Biochemist: Which surface of the bacterial ribonuclease VapC does this 63-residue minibinder cover?

The target sequence is MILVDTSAWIDFFRGRRPLAEMVQQSLEANQVAICGPVMTEILRGFKSEKERNVVLPLLEGCRFLSQPDRLWEDAGNCGFHLRRIGKTVKTLDLLIACYAMAHSATILTSDGDFALMKKAGLDIGILP

The starting binder is MSEEEKEEKKERIVKQILIQIYAILLKAFRENGFDPDSEAMLDYLSYLLNQAAEALRKILDEQ

This is the structural model for those sequences.
């Protein structure tokens, strides 16, 4: 199961390689998952209501990951510990990482925040 | 299975097929130099996806 983050969705919609092709292949294999934080960012990023009305219903074909029981505490604690070692990452990326860990999903992304989290000891898989 | 559960399953199948069709169309458009973000292409994509959805629902209703 592949959790496609917002950077990878943007690359897919804009046709930017290599992530656009990786998202395409994951969709064709029915392996794509989406979580609430990613959905929020996608909705904010639509260029027009017409684009939203085409795309949003299609995203319902992806597997939606349920909110982890301790999402807020776990994401907050992760961000706190990262800051104490001199690393700052976006709050939404902390939330996405928590969804990935709770659901054993691999994160498909071009965002460097996830590599920082993994290097800091978070048990997350990252693609590419 | 309740009638509501059957309808939910049907719609899930339709959406799973439609997102794959959408992904194939986007790839084809990009590879041929079309801008899938243009208003004209969004209108055409919406039309095609609605036609496919209607056809898929009819096929599933006959099963």
């Amino acid at each position: 199961m592949i959790l496609v983050d917002t950077s990878a969705w943007i690359d897919f919609f804009r046709g930017r390689r290599p992530l656009a092709e990786m998202v395409q292949q994951s969709l064709e294999a029915n392996q794509v998952a989406i979580c609430g934080p990613v959905m929020t960012e996608i909705l904010r990023g639509f260029k027009s209501e017409k684009e939203r009305n085409v795309v949003l219903p299609l995203l319902e074909g992806c597997r939606f990951l349920s909110q982890p029981d301790r999402l807020w505490e776990d994401a907050g604690n992760c961000g706190f510990h990262l800051r104490r070692i001199g690393k700052t990452v976006k709050t939404l990326d902390l939330l996405i990482a928590c969804y990935a860990m709770a659901h054993s999903a691999t994160i498909l992304t071009s965002d460097g925040d996830f590599a920082l989290m993994k290097k800091a000891g978070l048990d997350i898989g990252i693609l590419p | 299975m309740s009638e509501e559960e059957k309808e939910e399953k049907k719609e899930r199948i339709v959406k799973q097929i439609l997102i794959q069709i959408y992904a194939i169309l986007l790839k084809a458009f990009r590879e041929n130099g079309f801008d899938p973000d243009s208003e004209a292409m969004l209108d055409y994509l919406s039309y095609l996806l609605n036609q496919a959805a209607e056809a898929l629902r009819k096929i599933l209703d006959e099963q």

Structural biologist: A mostly helical face, where the target's hydrophobic F12, L27 and L58 are accompanied by polar Q24 and charged K50 and E60. The binder's first helix runs from target E60 to F12, while its second meets K50, E51 and L58. All structures and binding effects here are computed, not measured, and reflect how a predictive model rates the interface. Each trial alters the best design so far, called the template.

Biochemist: What does Y22F/R30K do?

Structural biologist: It scores below the template. In the first helix, Y22 rests against target L58, and R30 hydrogen-bonds to the backbone of target F12. The changes remove a hydroxyl and a guanidinium group, but the variant cannot be placed reliably, so its contacts are unknown.

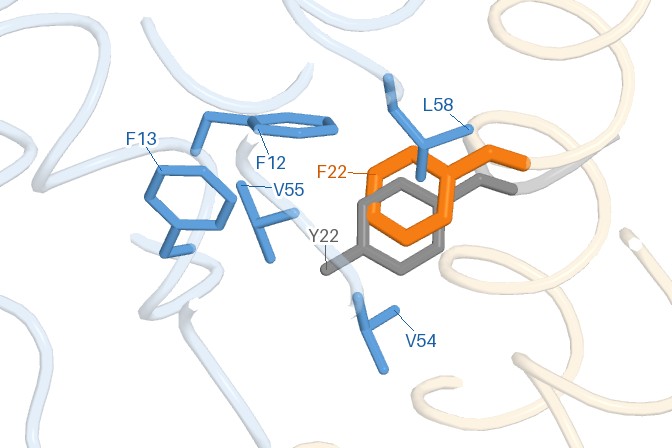
Y22F near target F12, V54 and L58, with the old side chain gray, the new one orange and target residues blue. The close-ups each come from a single predicted structure, whose polar contacts are dashed; the discussion ignores those that don't recur across predictions.

Biochemist: And Q20V/A23Y, in the same helix?

Structural biologist: Predicted binding is about unchanged. Valine packs against target L27, which glutamine only grazed. Alanine made a backbone hydrogen bond to target Q24, whereas tyrosine lies against F12, A20 and Q24. Contacts elsewhere come and go, possibly cancelling out, and the template stays.

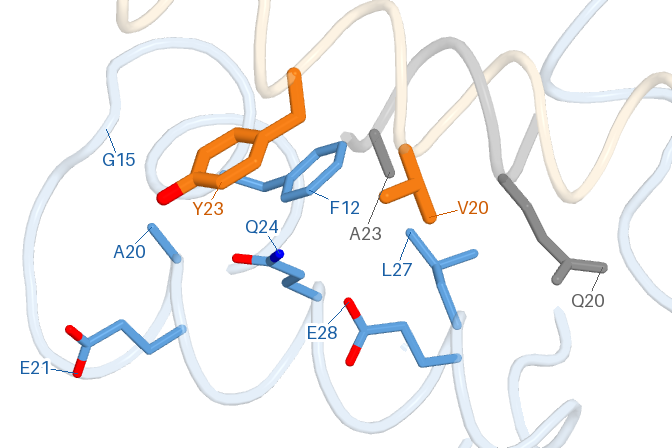
Q20V/A23Y with target F12, A20, Q24 and L27.

Biochemist: What about Q20E/Y22W?

Structural biologist: It is a poorer predicted binder, with no dependable bound arrangement. An acid near target E28 could be repelled, and tryptophan could crowd target L58, but both ideas are conjecture.

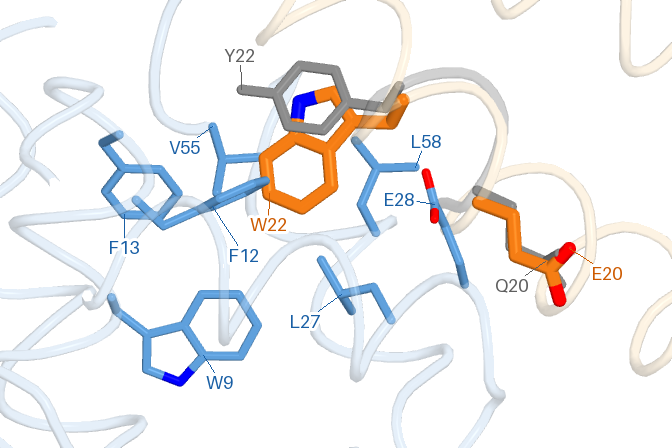
Q20E/Y22W with target F12, L27, E28 and L58.

Biochemist: How does Y22H/A23Y fare?

Structural biologist: Predicted binding is reduced. These neighbors originally meet target L58 and Q24, but their new placement is uncertain. A23Y was tolerated alongside Q20V, so the difficulty may lie with histidine or with this particular pairing.

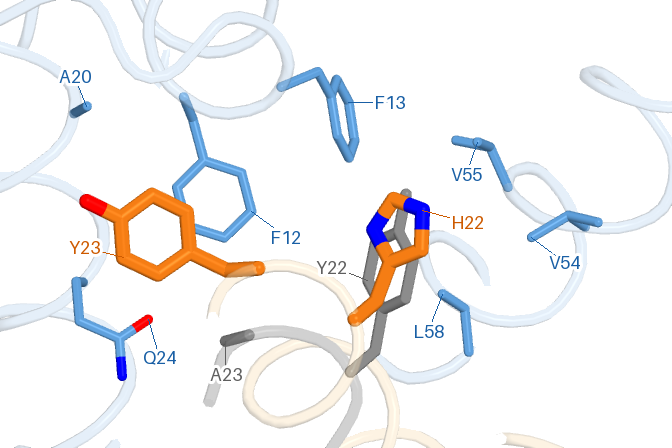
Y22H/A23Y with target F12, Q24 and L58.

Biochemist: What happens with E39D/L49H, in the second helix?

Structural biologist: The pair is predicted to impair binding. E39 forms a salt bridge with target K50, and L49 touches target L58. Aspartate has less reach and histidine is more polar than leucine, though no trustworthy complex emerges to show whether either matters.

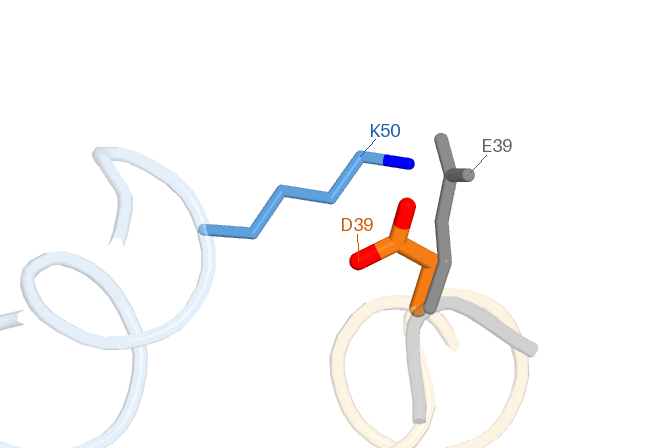
E39D beside target K50.

Biochemist: And D37N/L42Q?

Structural biologist: It scores below the template. In the binder's loop, D37 bridges to target K47 but sits near the like-charged E51; asparagine instead hydrogen-bonds to the backbone of target F13. In the second helix, glutamine largely gives up leucine's packing against target K50 and E51, which may be the cost.

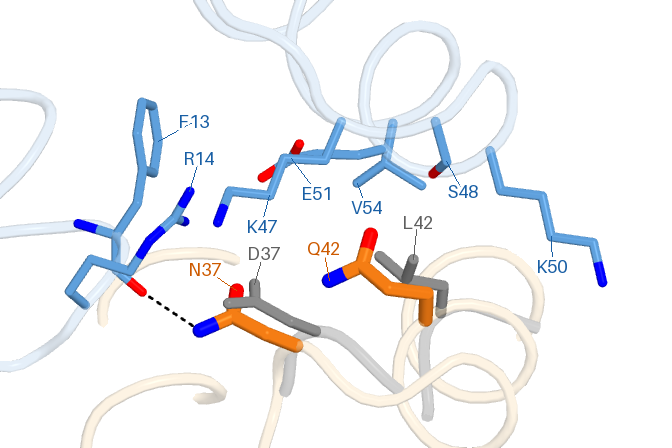
D37N/L42Q with target F13, K47, K50 and E51.

Biochemist: What comes of R12Q/S46Q?

Structural biologist: Predicted binding is improved, and both changes enter the template. R12, in the first helix, had no steady partner, while glutamine hydrogen-bonds to the backbone of target E60. In the second helix, Q46 packs against target V54, which the shorter serine scarcely reached. Either or both could account for the gain.

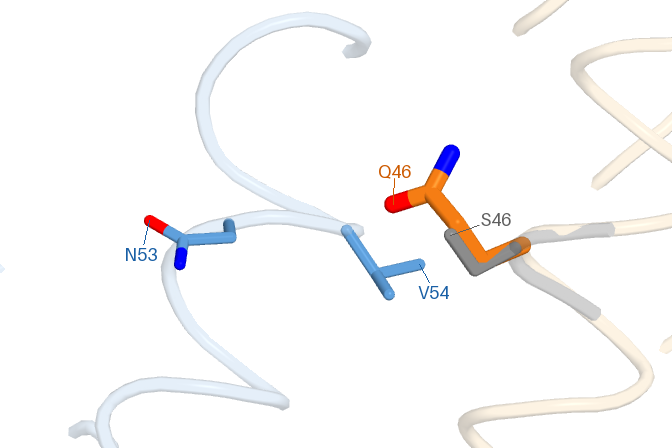
S46Q beside target N53 and V54.

Biochemist: How about A23H/I24Y?

Structural biologist: It is predicted to be damaging. Histidine trades alanine's backbone hydrogen bond with target Q24 for one to the backbone of target F12. Tyrosine hydrogen-bonds to target Q24 and E28, which isoleucine only brushed. However, binder I19 and Q20 lose some packing, so the added bonds may come at the expense of nearby fit.

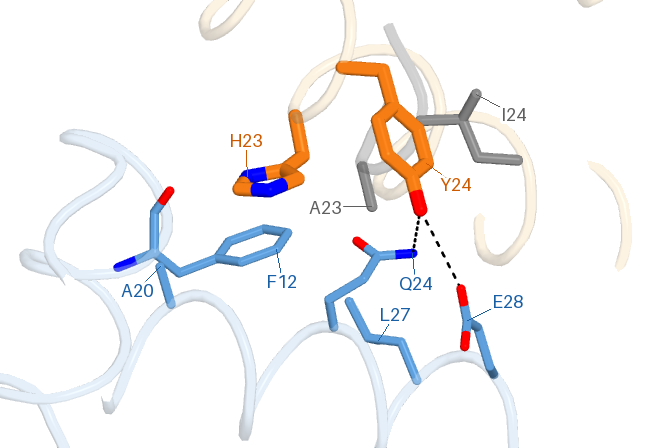
A23H/I24Y with target F12, Q24 and E28.

Biochemist: And K15L/L49V, with one change in each helix?

Structural biologist: It scores far below the template. Leucine at 15 touches target E60 and G61 but cannot replace lysine's salt bridge to E60. Valine at 49 hardly reaches target L58, where leucine packed. Losing a charge pair and a hydrophobic contact together may explain the drop.

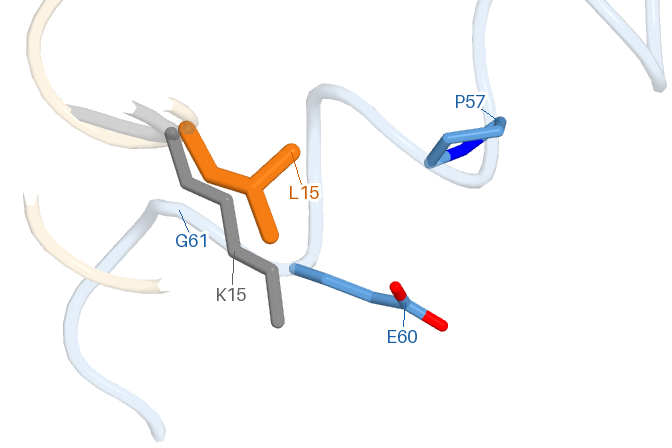
K15L with target P57, E60 and G61.

Biochemist: What does L18V/A23H give?

Structural biologist: A much poorer predicted binder. In the first helix, L18 only skims target L58, while the small A23 fits against target F12 and Q24. The variant has no reliable placement, so contacts cannot explain the size of the loss.

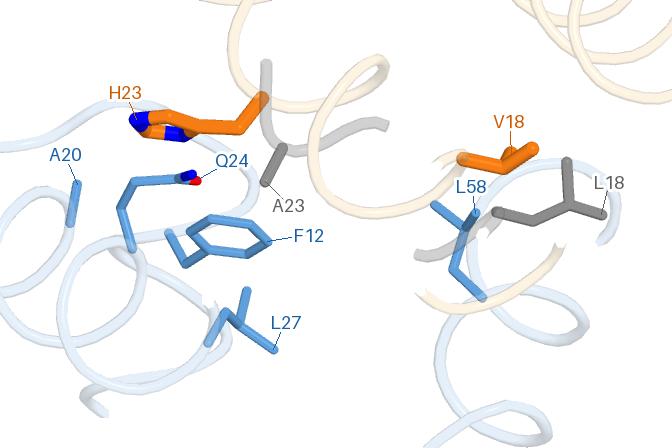
L18V/A23H with target F12, Q24 and L58.

Biochemist: And K15L/L18F?

Structural biologist: It is predicted to be tolerated, scoring about level with the template, which stays. The salt bridge to target E60 disappears again, but phenylalanine finds target P57 and polar contacts shift elsewhere. These may compensate, so binder K15 does not look indispensable.

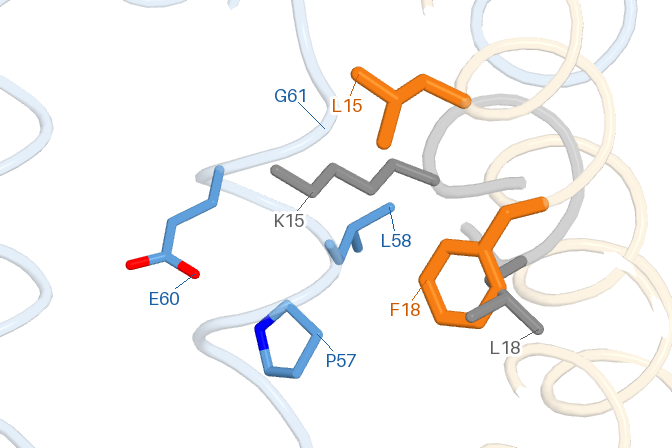
K15L/L18F with target P57, L58, E60 and G61.

Biochemist: Where does K27R/L42A land?

Structural biologist: Below the template. In the first helix, K27 lay against target Q24, whereas arginine only grazes target G15. Alanine at 42 keeps contact with target K50 but loses E51. Both sites pack less, a plausible reason for the decline.

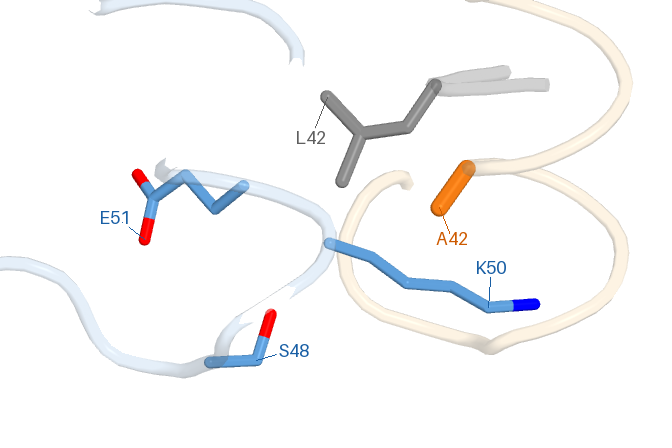
L42A with target S48, K50 and E51.

Biochemist: What about I19A/D37N?

Structural biologist: It is a better predicted binder and becomes the template. In the first helix, alanine keeps isoleucine's contacts with target L58 and G61 but drops L27 and L59. N37 exchanges salt bridges to target R14 and K47 for a hydrogen bond to the F13 backbone, removing a negative charge near target E51. That relief, or a better-seated helix, could be responsible. D37N also appeared in a poorer variant, which casts suspicion on its partner there, L42Q.

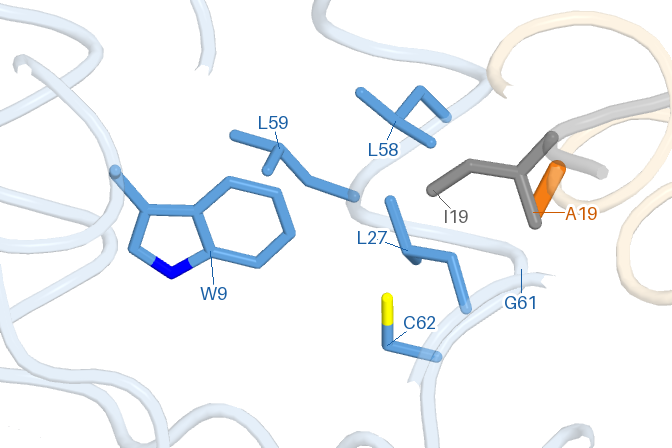
I19A with target L27, L58, L59 and G61.

Biochemist: And Y22F/L42A?

Structural biologist: Predicted binding is reduced. Phenylalanine preserves tyrosine's contacts with target F12, V54 and L58, but alanine loses nearly all of leucine's packing against target K50, E51 and V54. That points toward position 42, without clearing the missing hydroxyl.

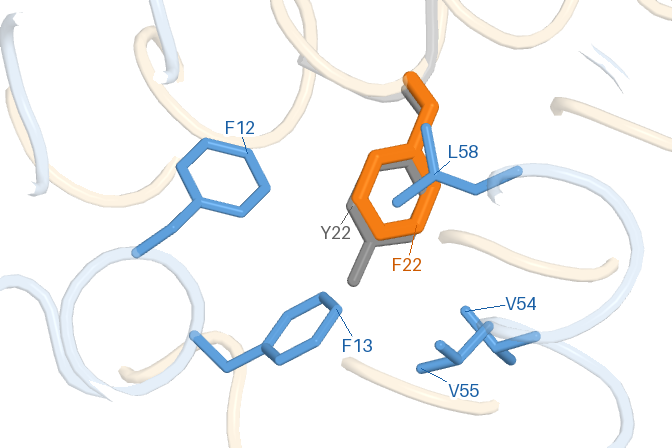
Y22F with target F12, V54 and L58.

Biochemist: How does K15Y/Y22D do?

Structural biologist: It is predicted to impair binding severely. Tyrosine at 15 forfeits the salt bridge to target E60 and makes only glancing contact. Aspartate at 22 still touches target L58 and hydrogen-bonds to its backbone, but leaves F12 and V54. A charge on this hydrophobic patch is probably costly, and binder R30, N37 and E39 also lose polar contacts.

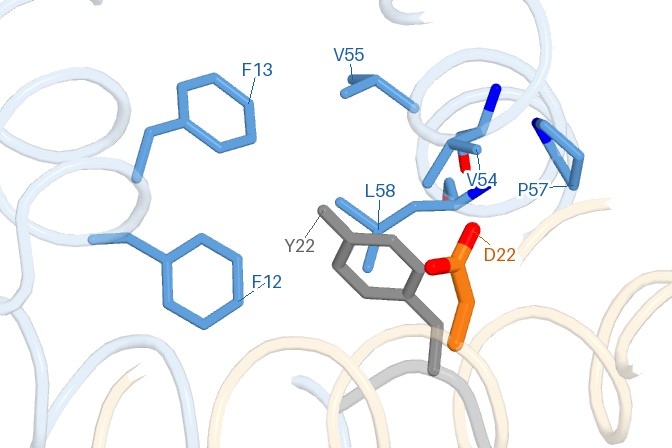
Y22D with target F12, V54 and L58.

Biochemist: What about Y22H/A53G?

Structural biologist: It is predicted to be advantageous, and both changes join the template. Histidine keeps a ring against target V54 and L58 while letting go of F12. Binder position 53, in the second helix, has no steady target contact before or after, so the contacts do not explain the gain. Y22H scored lower with A23Y on the starting design, suggesting that context matters.

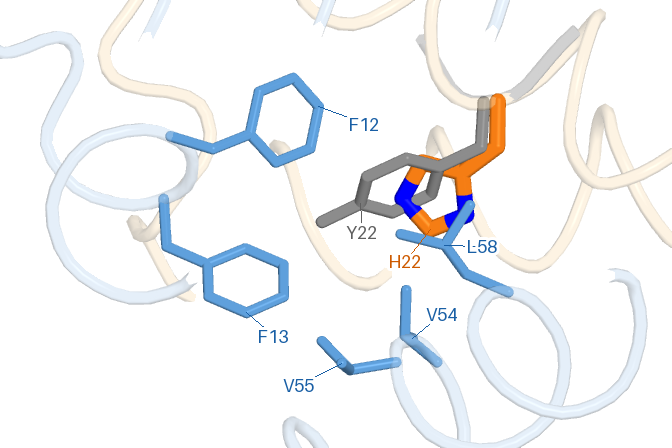
Y22H with target F12, V54 and L58.

Biochemist: And L26H/D43Y?

Structural biologist: It scores below the template. In the first helix, histidine retains leucine's contact with target F12, bonds to its backbone and reaches F13. In the second, tyrosine touches target K50 without aspartate's salt bridge, and binder E39 loses its own bridge there. The lost charge pairing may outweigh the additions.

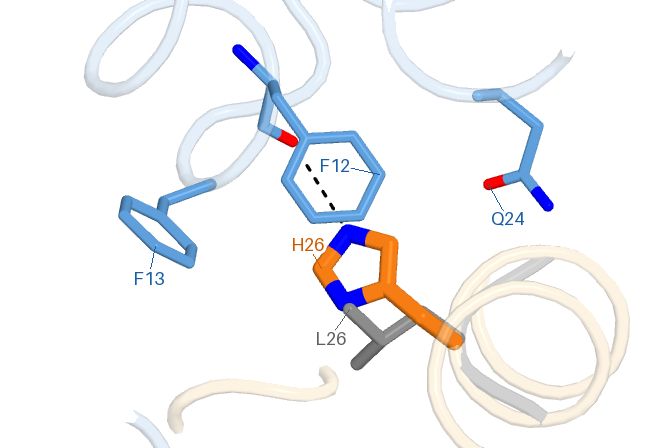
L26H with target F12, F13 and Q24.

Biochemist: What does L26Q/D43S do?

Structural biologist: Predicted binding is reduced. Glutamine still meets target F12 but is more polar than leucine, and serine offers target K50 a hydrogen bond in place of a salt bridge. Either could be the weaker match.

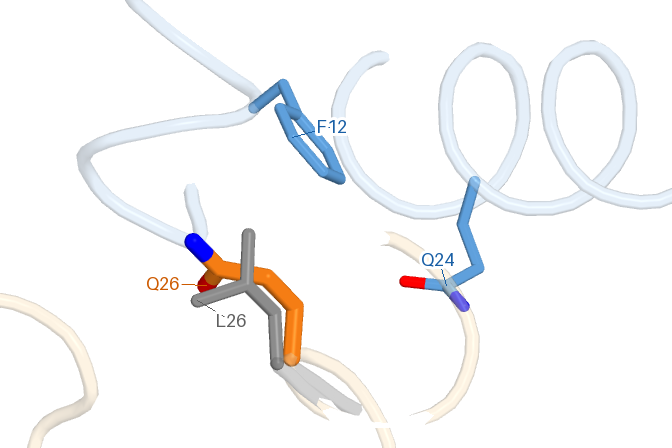
L26Q with target F12 and Q24.

Biochemist: And A19V/L42N?

Structural biologist: It is a far poorer predicted binder. Valine touches target L58 and G61 as alanine did, while asparagine keeps only target V54, losing K50 and E51. Binder K15 and Q16 also lose packing, so extra bulk at 19 might contribute alongside the loss of leucine.

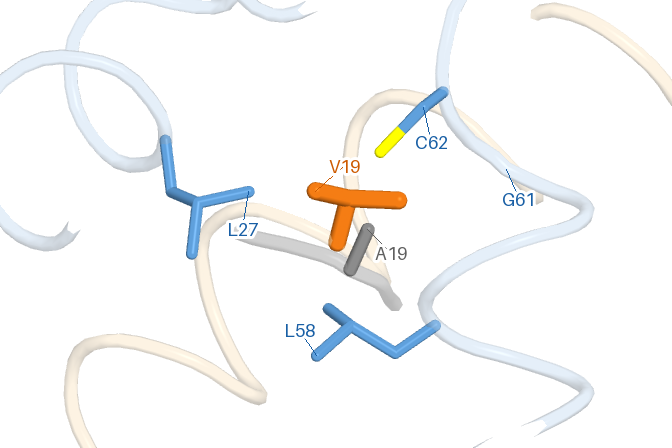
A19V with target L27, L58, G61 and C62.

Biochemist: Which design is best overall?

Structural biologist: The one carrying R12Q/I19A/Y22H/D37N/S46Q/A53G, which scores far above the start and has a confidently predicted interface.

Its sequence is MSEEEKEEKKEQIVKQILAQIHAILLKAFRENGFDPNSEAMLDYLQYLLNQAGEALRKILDEQ

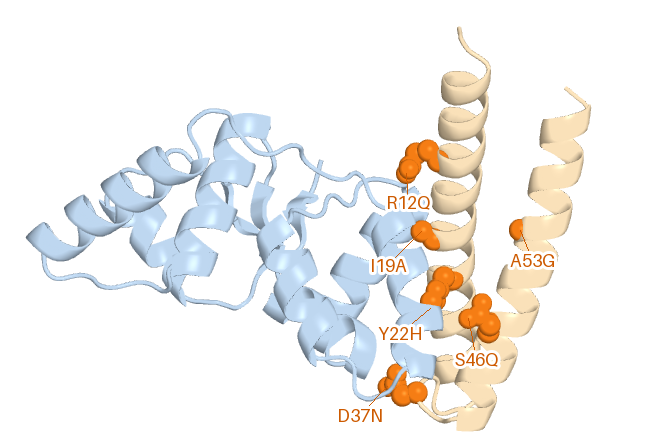
The final complex, with the target pale blue, the binder pale orange and side chains that differ from the start as orange spheres.

Biochemist: So what does this target want from a binder?

Structural biologist: The changes came in pairs, so single-site preferences are inferences. The predictions favor modestly sized side chains over the hydrophobic patch: on the binder, alanine at 19 against target L58 and G61, a ring such as histidine at 22 against target V54 and L58, and leucine at 26 against target F12. In the second helix they favor leucine at 42, spanning target K50, E51 and V54, and glutamine at 46, long enough to reach V54.

Around that packing, they favor acids at binder 39 and 43 for target K50, and neutral amides at 12 and 37 for the backbone of target E60 and F13. Lysine at 15 suits target E60, although its loss is tolerated alongside L18F.

They disfavor the variants with a small or polar residue at binder 42, aspartate at 22, histidine at 23, or polar residues at 26 combined with loss of the acid at 43. Extra hydrogen bonds alone do not ensure a better predicted binder, particularly when existing packing or salt bridges give way.